# Nanobody designs against an Armatimonadota nucleotidyltransferase family protein

Target, a nucleotidyltransferase family protein from an Armatimonadota bacterium (possibly one domain): MNIVTVLRTLEDLVAEGLLESYAIGGAVAATYYLEPISTQDVDVFIRLPADQRKVVLDPTPILAFLSERGFDTEGEYVMIEGWPVQFLAPPGQLGDEAVEQAETVEADGFPVRIVRAEHLAAIALATGRAKDKARLLMLLEYPQFDRSEFQAIIERHGLRDAWHRFVKEFELEP

Starting nanobody, numbered sequentially along the chain: QVQLQESGGGLVQAGGSLRLSCAASGSLYRIEGMGWYRQAPGKQREFVAISTDVGEVYAGSVKGRFTISRDNAKNTVYLQMNSLEPEDTAVYYCNVETSRREYWGQGTQVTVSA

In silico complex, binder last:
């Protein structure tokens, strides 16, 4: 149940030069900003070192490193002390920005990089599934949510029309 | 493979109530949300409500009248629809979302007469 081993493993991957950077996204990142909700998966957006970047993400060196530490795979997940961890390419330029500008926060005394609430909201808007709409609505009510930063992000990444449709659908105030 | 079985639709007079159910079965991998969409004749499918790990949310047109709930032990989502209006007439589709894909039911007709 303790996520600390996952966090330590992510930092070890950076220290070993297997990752240039990472940021926790998805449901775990959303839980950091919102009221606690149970979640089982850890989604990690990753950026490989420049000399190892390919057209298609190749996680083989990461998987080899983790296998040497005794962590097995289960489908598309690496199992780290009961936590299913998934390593993902960031979604487009928006995702790349989210990883680059991620926050470093403290969880149980351990530093971890996490996608900012405003980027989580923009990614949710772009994806547009029902769960993403729910996540977006809840993030908009997060007290520290920076609405101006969010608006800048959606403008920068061409999401203005998607935002207008969302506002109409949920009868939000501009 | 995931199978979705919807039930509870029908004909009701304005101001009435209906309760929809959707039971999900099969290879249910890491469900992140269960909810409902609807499609009225000549309109695009629109979001109604979803129950997720982060909470329950509703489209503005149904907030306060509809209540979504979920029985995780049965992988079943419910939509309690109160104070129904003729504008609520539509085919209601169950939607189950996992980390990788979403699944859709075949739909159940709800008809609200004036």

All structures and outcomes here were computed predictions, not laboratory measurements.

## 1. Positions 53, 58 and 99

The first design changed D to S at position 53, Y to K at 58 and S to D at 99. Binder D53 had rested against target I37, Y58 had grazed target F170, and S99 had hydrogen-bonded to target Y77.

Carrying these mutations, the binder was predicted to bind less well than the starting design, which remained the current lead. No reliable pose emerged, so contacts could not explain the loss.

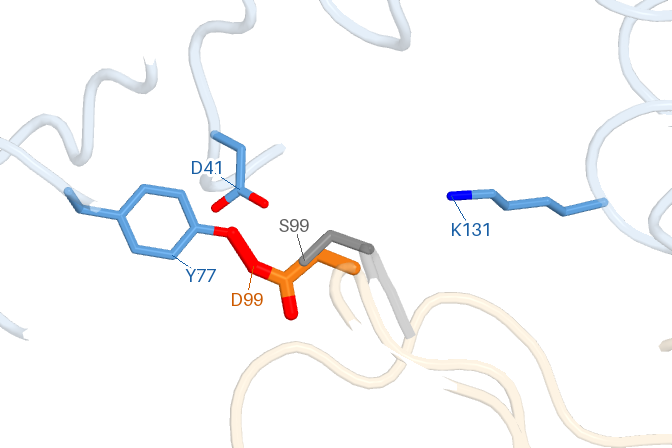
S to D at position 99 near target D41, Y77 and K131, with the old side chain gray, the new one orange and target residues blue. Only one of the repeated predictions is pictured each time, with dashes for its possible hydrogen bonds; the discussion ignores those that don't recur across predictions.

## 2. Position 55

G to P at position 55 replaced a CDR2 glycine that had only brushed target I37 and M138.

This design matched the current lead in predicted binding and was not kept. Proline packed against target M138 and binder V57 reached target F170, apparently to little net benefit.

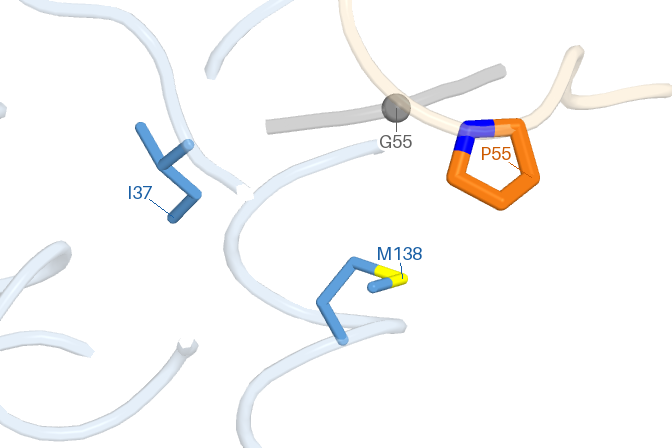
G to P at position 55, with target I37 and M138.

## 3. Position 57

V to F at position 57 enlarged a CDR2 side chain that lay against target A134 and L137.

With phenylalanine, the binder was expected to bind far more tightly, and it became the current lead. F57 kept both contacts and added target M138, probably covering this nonpolar helical surface more fully. Binder E32 also no longer sat close to the like charge of target D41.

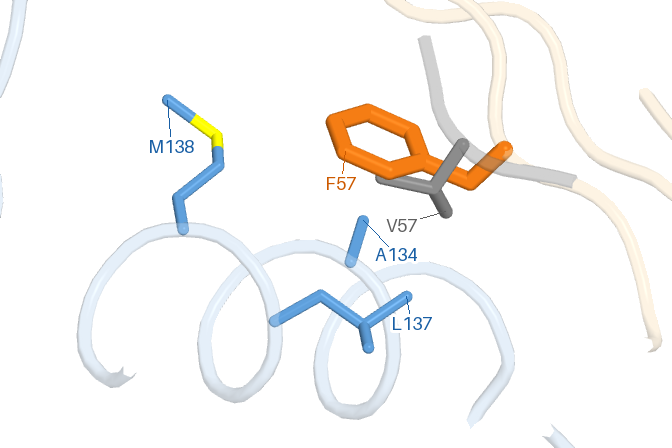
V to F at position 57, with target A134, L137 and M138.

## 4. Positions 29, 30 and 97

This design combined Y to R at position 29, R to H at 30 and E to D at 97. In the current lead, Y29 had no steady contact, R30 formed a salt bridge with target D41, and E97 packed against target A130 and K131, hydrogen-bonding to both backbones.

Predicted binding improved, and all three mutations were carried forward. R29 grazed target E74, H30 packed against and hydrogen-bonded to target Q40, and the shorter D97 held only target K131. These contacts did not clearly explain the gain, and no single mutation could be credited.

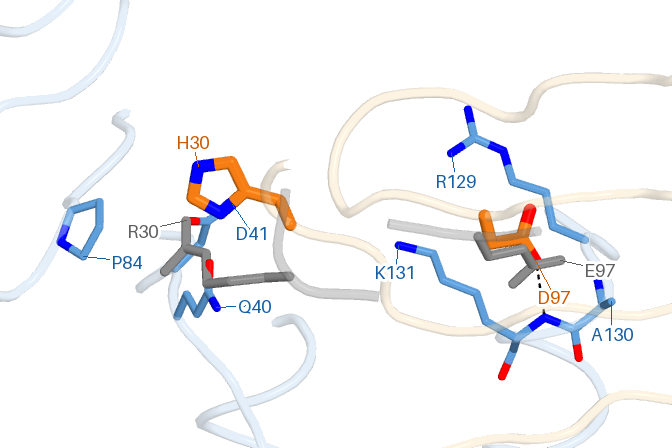
E to D at position 97 and R to H at 30, with target Q40, D41, P84, R129, A130 and K131.

## 5. Positions 57, 95 and 101

The mutations were F to H at position 57, N to H at 95 and R to Y at 101. F57 had covered target A134, L137 and M138, while N95 and R101 had skimmed target A130 and R129, respectively.

This binder underperformed the current lead in the prediction and was dropped. H57 reached the same three residues, H95 stayed marginal, and the Y101 backbone hydrogen-bonded to target R129. Binder R29 and D97 gained salt bridges to target E74 and R129. Polar histidine may have suited the nonpolar patch less well, though it was not tested alone.

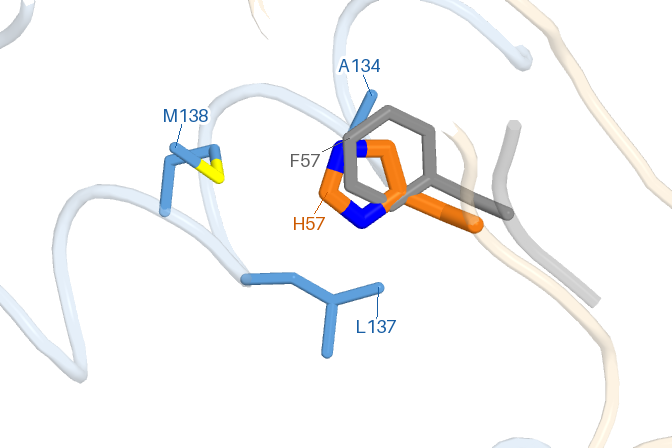
F to H at position 57, with target A134, L137 and M138.

## 6. Positions 50, 59 and 100

Here the mutations were I to D at position 50, A to D at 59 and R to L at 100. I50 had packed against target A130 and K131, A59 had lightly touched target E169 and F170, and R100 had leaned on target Y77.

With these, the binder was expected to bind far more weakly, and the current lead stood. It had no dependable pose. Burying a charge at 50 or placing an acid near target E169 could each have been costly.

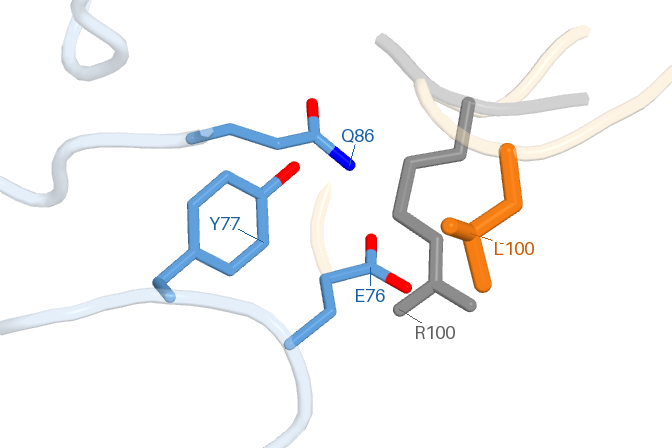
R to L at position 100, with target E76, Y77 and Q86.

## 7. Position 53

D to S at position 53 came alone this time, replacing an aspartate that now only grazed target S38.

Relative to the current lead, predicted binding was essentially unchanged, and serine was not adopted. S53 brushed target I37 and S38, while contacts shifted around binder R29, H30 and R100. The charge at 53 appeared dispensable in this background.

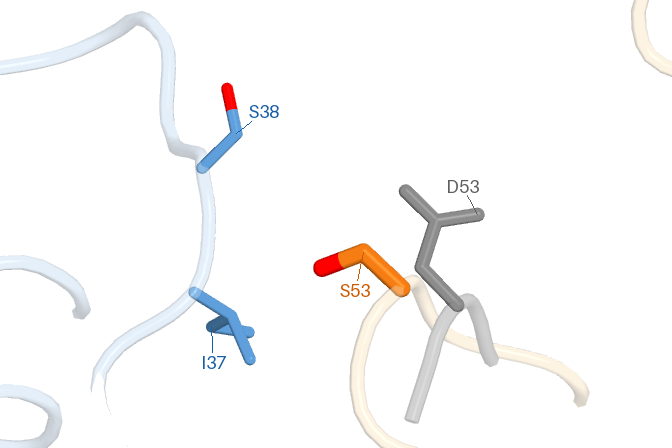
D to S at position 53, with target I37 and S38.

## 8. Positions 53, 57 and 99

D to S at position 53 was joined by F to M at 57 and S to V at 99. D53 had been marginal, F57 had covered the target's nonpolar patch, and S99 had hydrogen-bonded to target D41.

This design fell far below the current lead in predicted binding, gave no trustworthy pose and was discarded. Because S53 alone had been neutral, suspicion fell on losing the ring at 57, the hydroxyl at 99, or both.

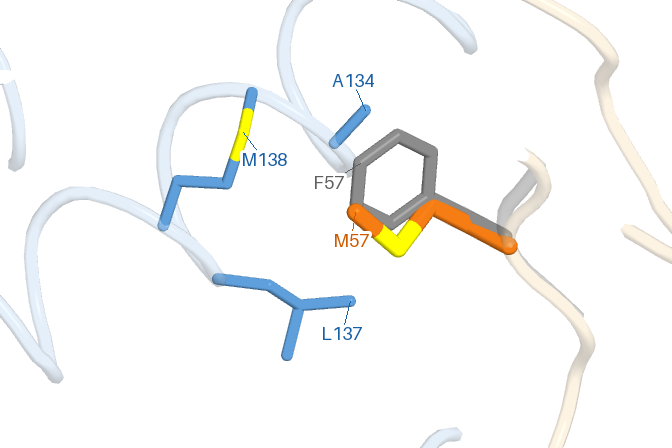
F to M at position 57, with target A134, L137 and M138.

## 9. Positions 32, 54 and 97

This design changed E to P at position 32, V to L at 54 and D to N at 97. E32 had formed a salt bridge with target K131, V54 had touched target I37 and M138, and D97 had packed against target K131 and hydrogen-bonded to its backbone.

The binder was predicted to hold the target less tightly, so the current lead stayed. P32 made no steady contact, L54 kept only target I37, and N97 preserved the aspartate's contacts. Removing two acids beside target K131 was a plausible cause, although the leucine could also have contributed.

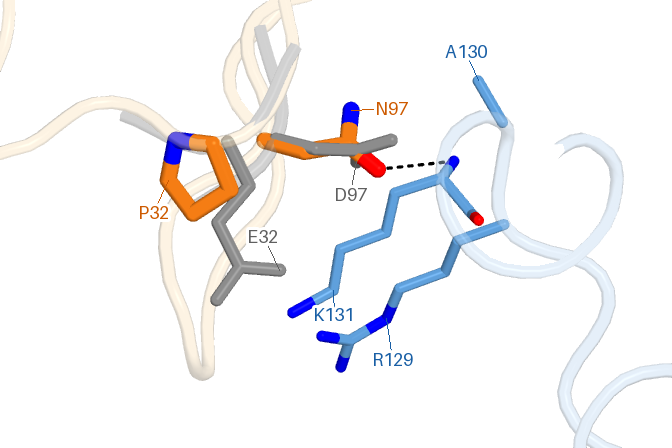
D to N at position 97 and E to P at 32, with target R129, A130 and K131.

## 10. Positions 29, 30 and 101

The mutations were R to Q at position 29, H to T at 30 and R to K at 101. The arginines had only skimmed target E74 and R129, respectively, and H30 had hydrogen-bonded to target Q40.

Computed binding stayed about level with the current lead, which was retained. Q29 and K101 had no lasting contacts, T30 lay against target S38 and T39, and binder V54 reached target E35. The three mutated positions seemed tolerant of these polar substitutions.

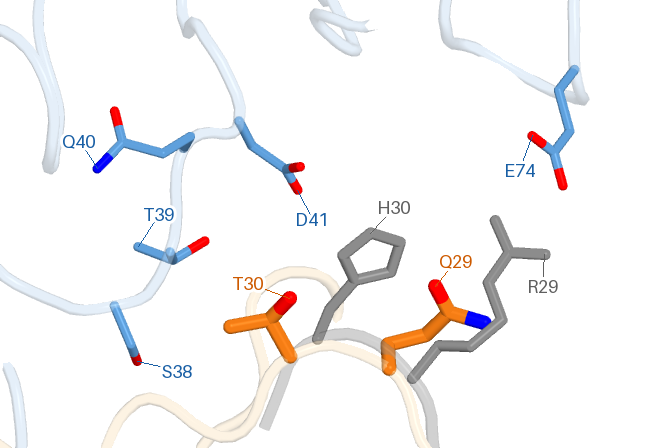
H to T at position 30 and R to Q at 29, with target S38, T39, Q40, D41 and E74.

## 11. Position 30

H to Q at position 30 replaced the ring that had packed against and hydrogen-bonded to target Q40.

This design equalled the current lead in predicted binding and did not replace it. Q30 hydrogen-bonded to target D41 and the backbone of target Q40, suggesting that this loop accepted several polar arrangements.

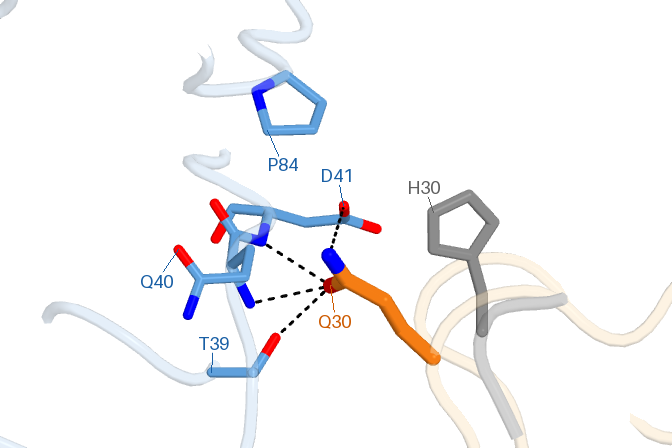
H to Q at position 30, with target T39, Q40, D41 and P84.

## 12. Positions 57, 98 and 101

F to V at position 57 came with T to D at 98 and R to G at 101. F57 had spanned target A134, L137 and M138, the T98 backbone had hydrogen-bonded to target K131, and R101 had grazed target R129.

With these mutations, weaker binding was expected, and the design was set aside. V57 lost target M138, and D98 lost the backbone bond, merely brushing target R129, as did G101. Reduced coverage at 57 fitted design 3, but was not isolated here.

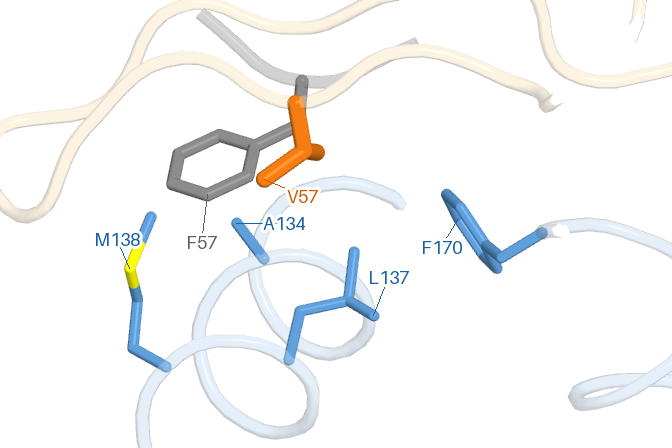
F to V at position 57, with target A134, L137, M138 and F170.

## 13. Positions 58, 97 and 102

This design changed Y to K at position 58, D to A at 97 and E to L at 102. Y58 had brushed target F170, D97 had hydrogen-bonded to the target K131 backbone, and E102 had rested against target R129.

Predicted binding was severely impaired, with no credible pose, and the current lead remained. Removing two acids and adding a lysine may have disfavored the approach to basic target R129 and K131.

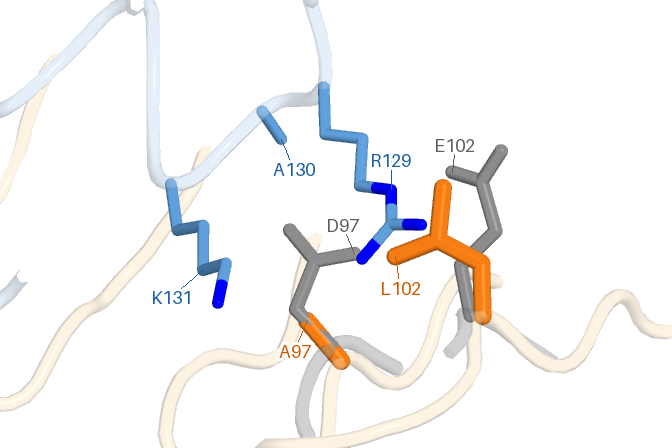
D to A at position 97 and E to L at 102, laid onto the earlier design's pose, with target R129, A130 and K131.

## 14. Positions 50, 58 and 100

The mutations were I to F at position 50, Y to G at 58 and R to W at 100. I50 had packed against target A130 and K131, Y58 had grazed target F170, and R100 had contacted target Y77.

This binder was predicted to underperform the current lead and was not kept. Each new residue retained its predecessor's partners, so the contacts left the decline unexplained.

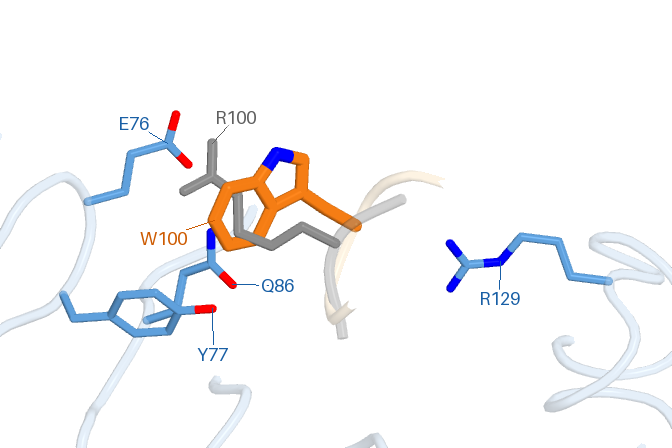
R to W at position 100, with target E76, Y77, Q86 and R129.

## 15. Position 99

S to K at position 99 replaced the hydroxyl that had hydrogen-bonded to target D41.

With lysine, the binder was expected to bind much as before, and the current lead stood. K99 formed salt bridges with target D41 and D43, while binder D97 and T98 gained contacts with target R129. The cost of stripping water from the charged groups may have offset the new pairings.

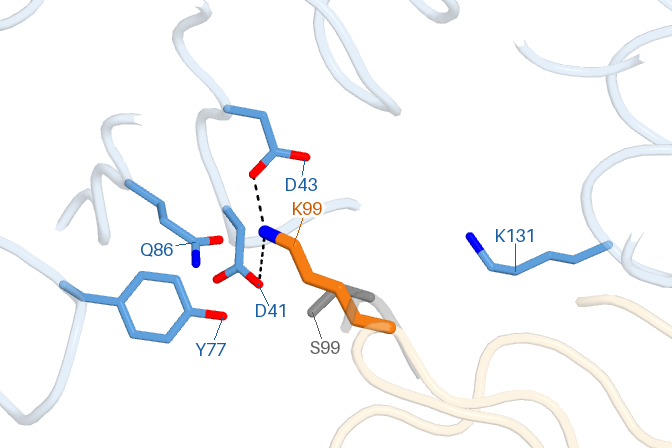
S to K at position 99, with target D41, D43, Y77, Q86 and K131.

## 16. Position 55

G to R at position 55 put a long, basic side chain where the current lead had no steady target contact.

Carrying arginine, the binder improved in predicted binding and became the current lead. R55 formed a salt bridge with target E141. It probably helped by adding a charge pair beside the nonpolar patch without giving up an existing side-chain contact.

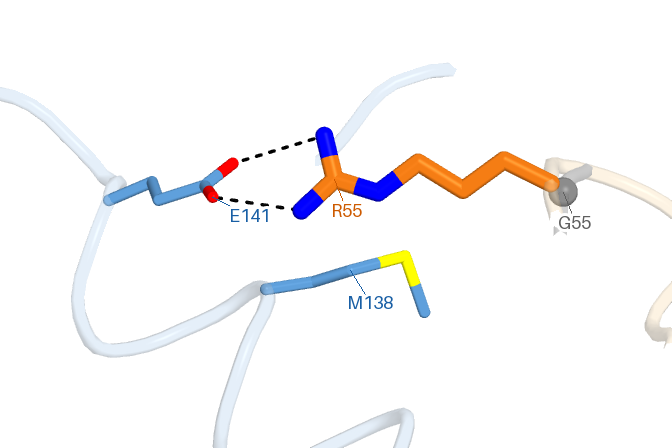
G to R at position 55, with target M138 and E141.

## The best design and what the target wants

Design 16 was the best overall, with a confidently modelled interface and far better predicted binding than the start. It carried R29, H30, R55, F57 and D97.

Final sequence: QVQLQESGGGLVQAGGSLRLSCAASGSLRHIEGMGWYRQAPGKQREFVAISTDVREFYAGSVKGRFTISRDNAKNTVYLQMNSLEPEDTAVYYCNVDTSRREYWGQGTQVTVSA

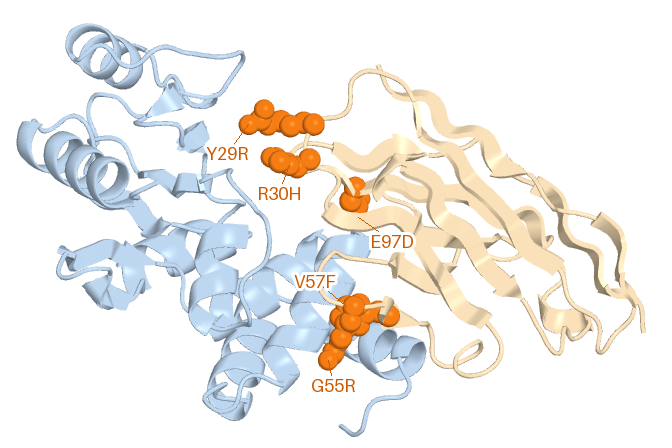
The whole final complex, with the target pale blue, the binder pale orange and side chains that differ from the start as orange spheres.

The predictions favored a large nonpolar ring at binder position 57, over target A134, L137 and M138, and arginine at 55, facing target E141. These were the only gains traced to single mutations. Around them, binder Y37, F47 and I50 enclosed target A130, and V54 packed against target I37 and M138.

The favored designs also kept acids at binder positions 32, 97 and 102, near target K131 and R129, with backbone hydrogen bonds from T98 and S99 to target K131 in the final model. Near target D41 and Y77, polar side chains sufficed: position 99 accepted serine or lysine, and 30 accepted histidine, glutamine or threonine. Binder R29 finally paired with target D41, although its partners had varied between models.

The predictions argued against replacing F57 or I50, removing those acids, or putting aspartate or valine at 99, though all of these warnings came from combined mutations. Extra salt bridges alone did not guarantee better predicted binding.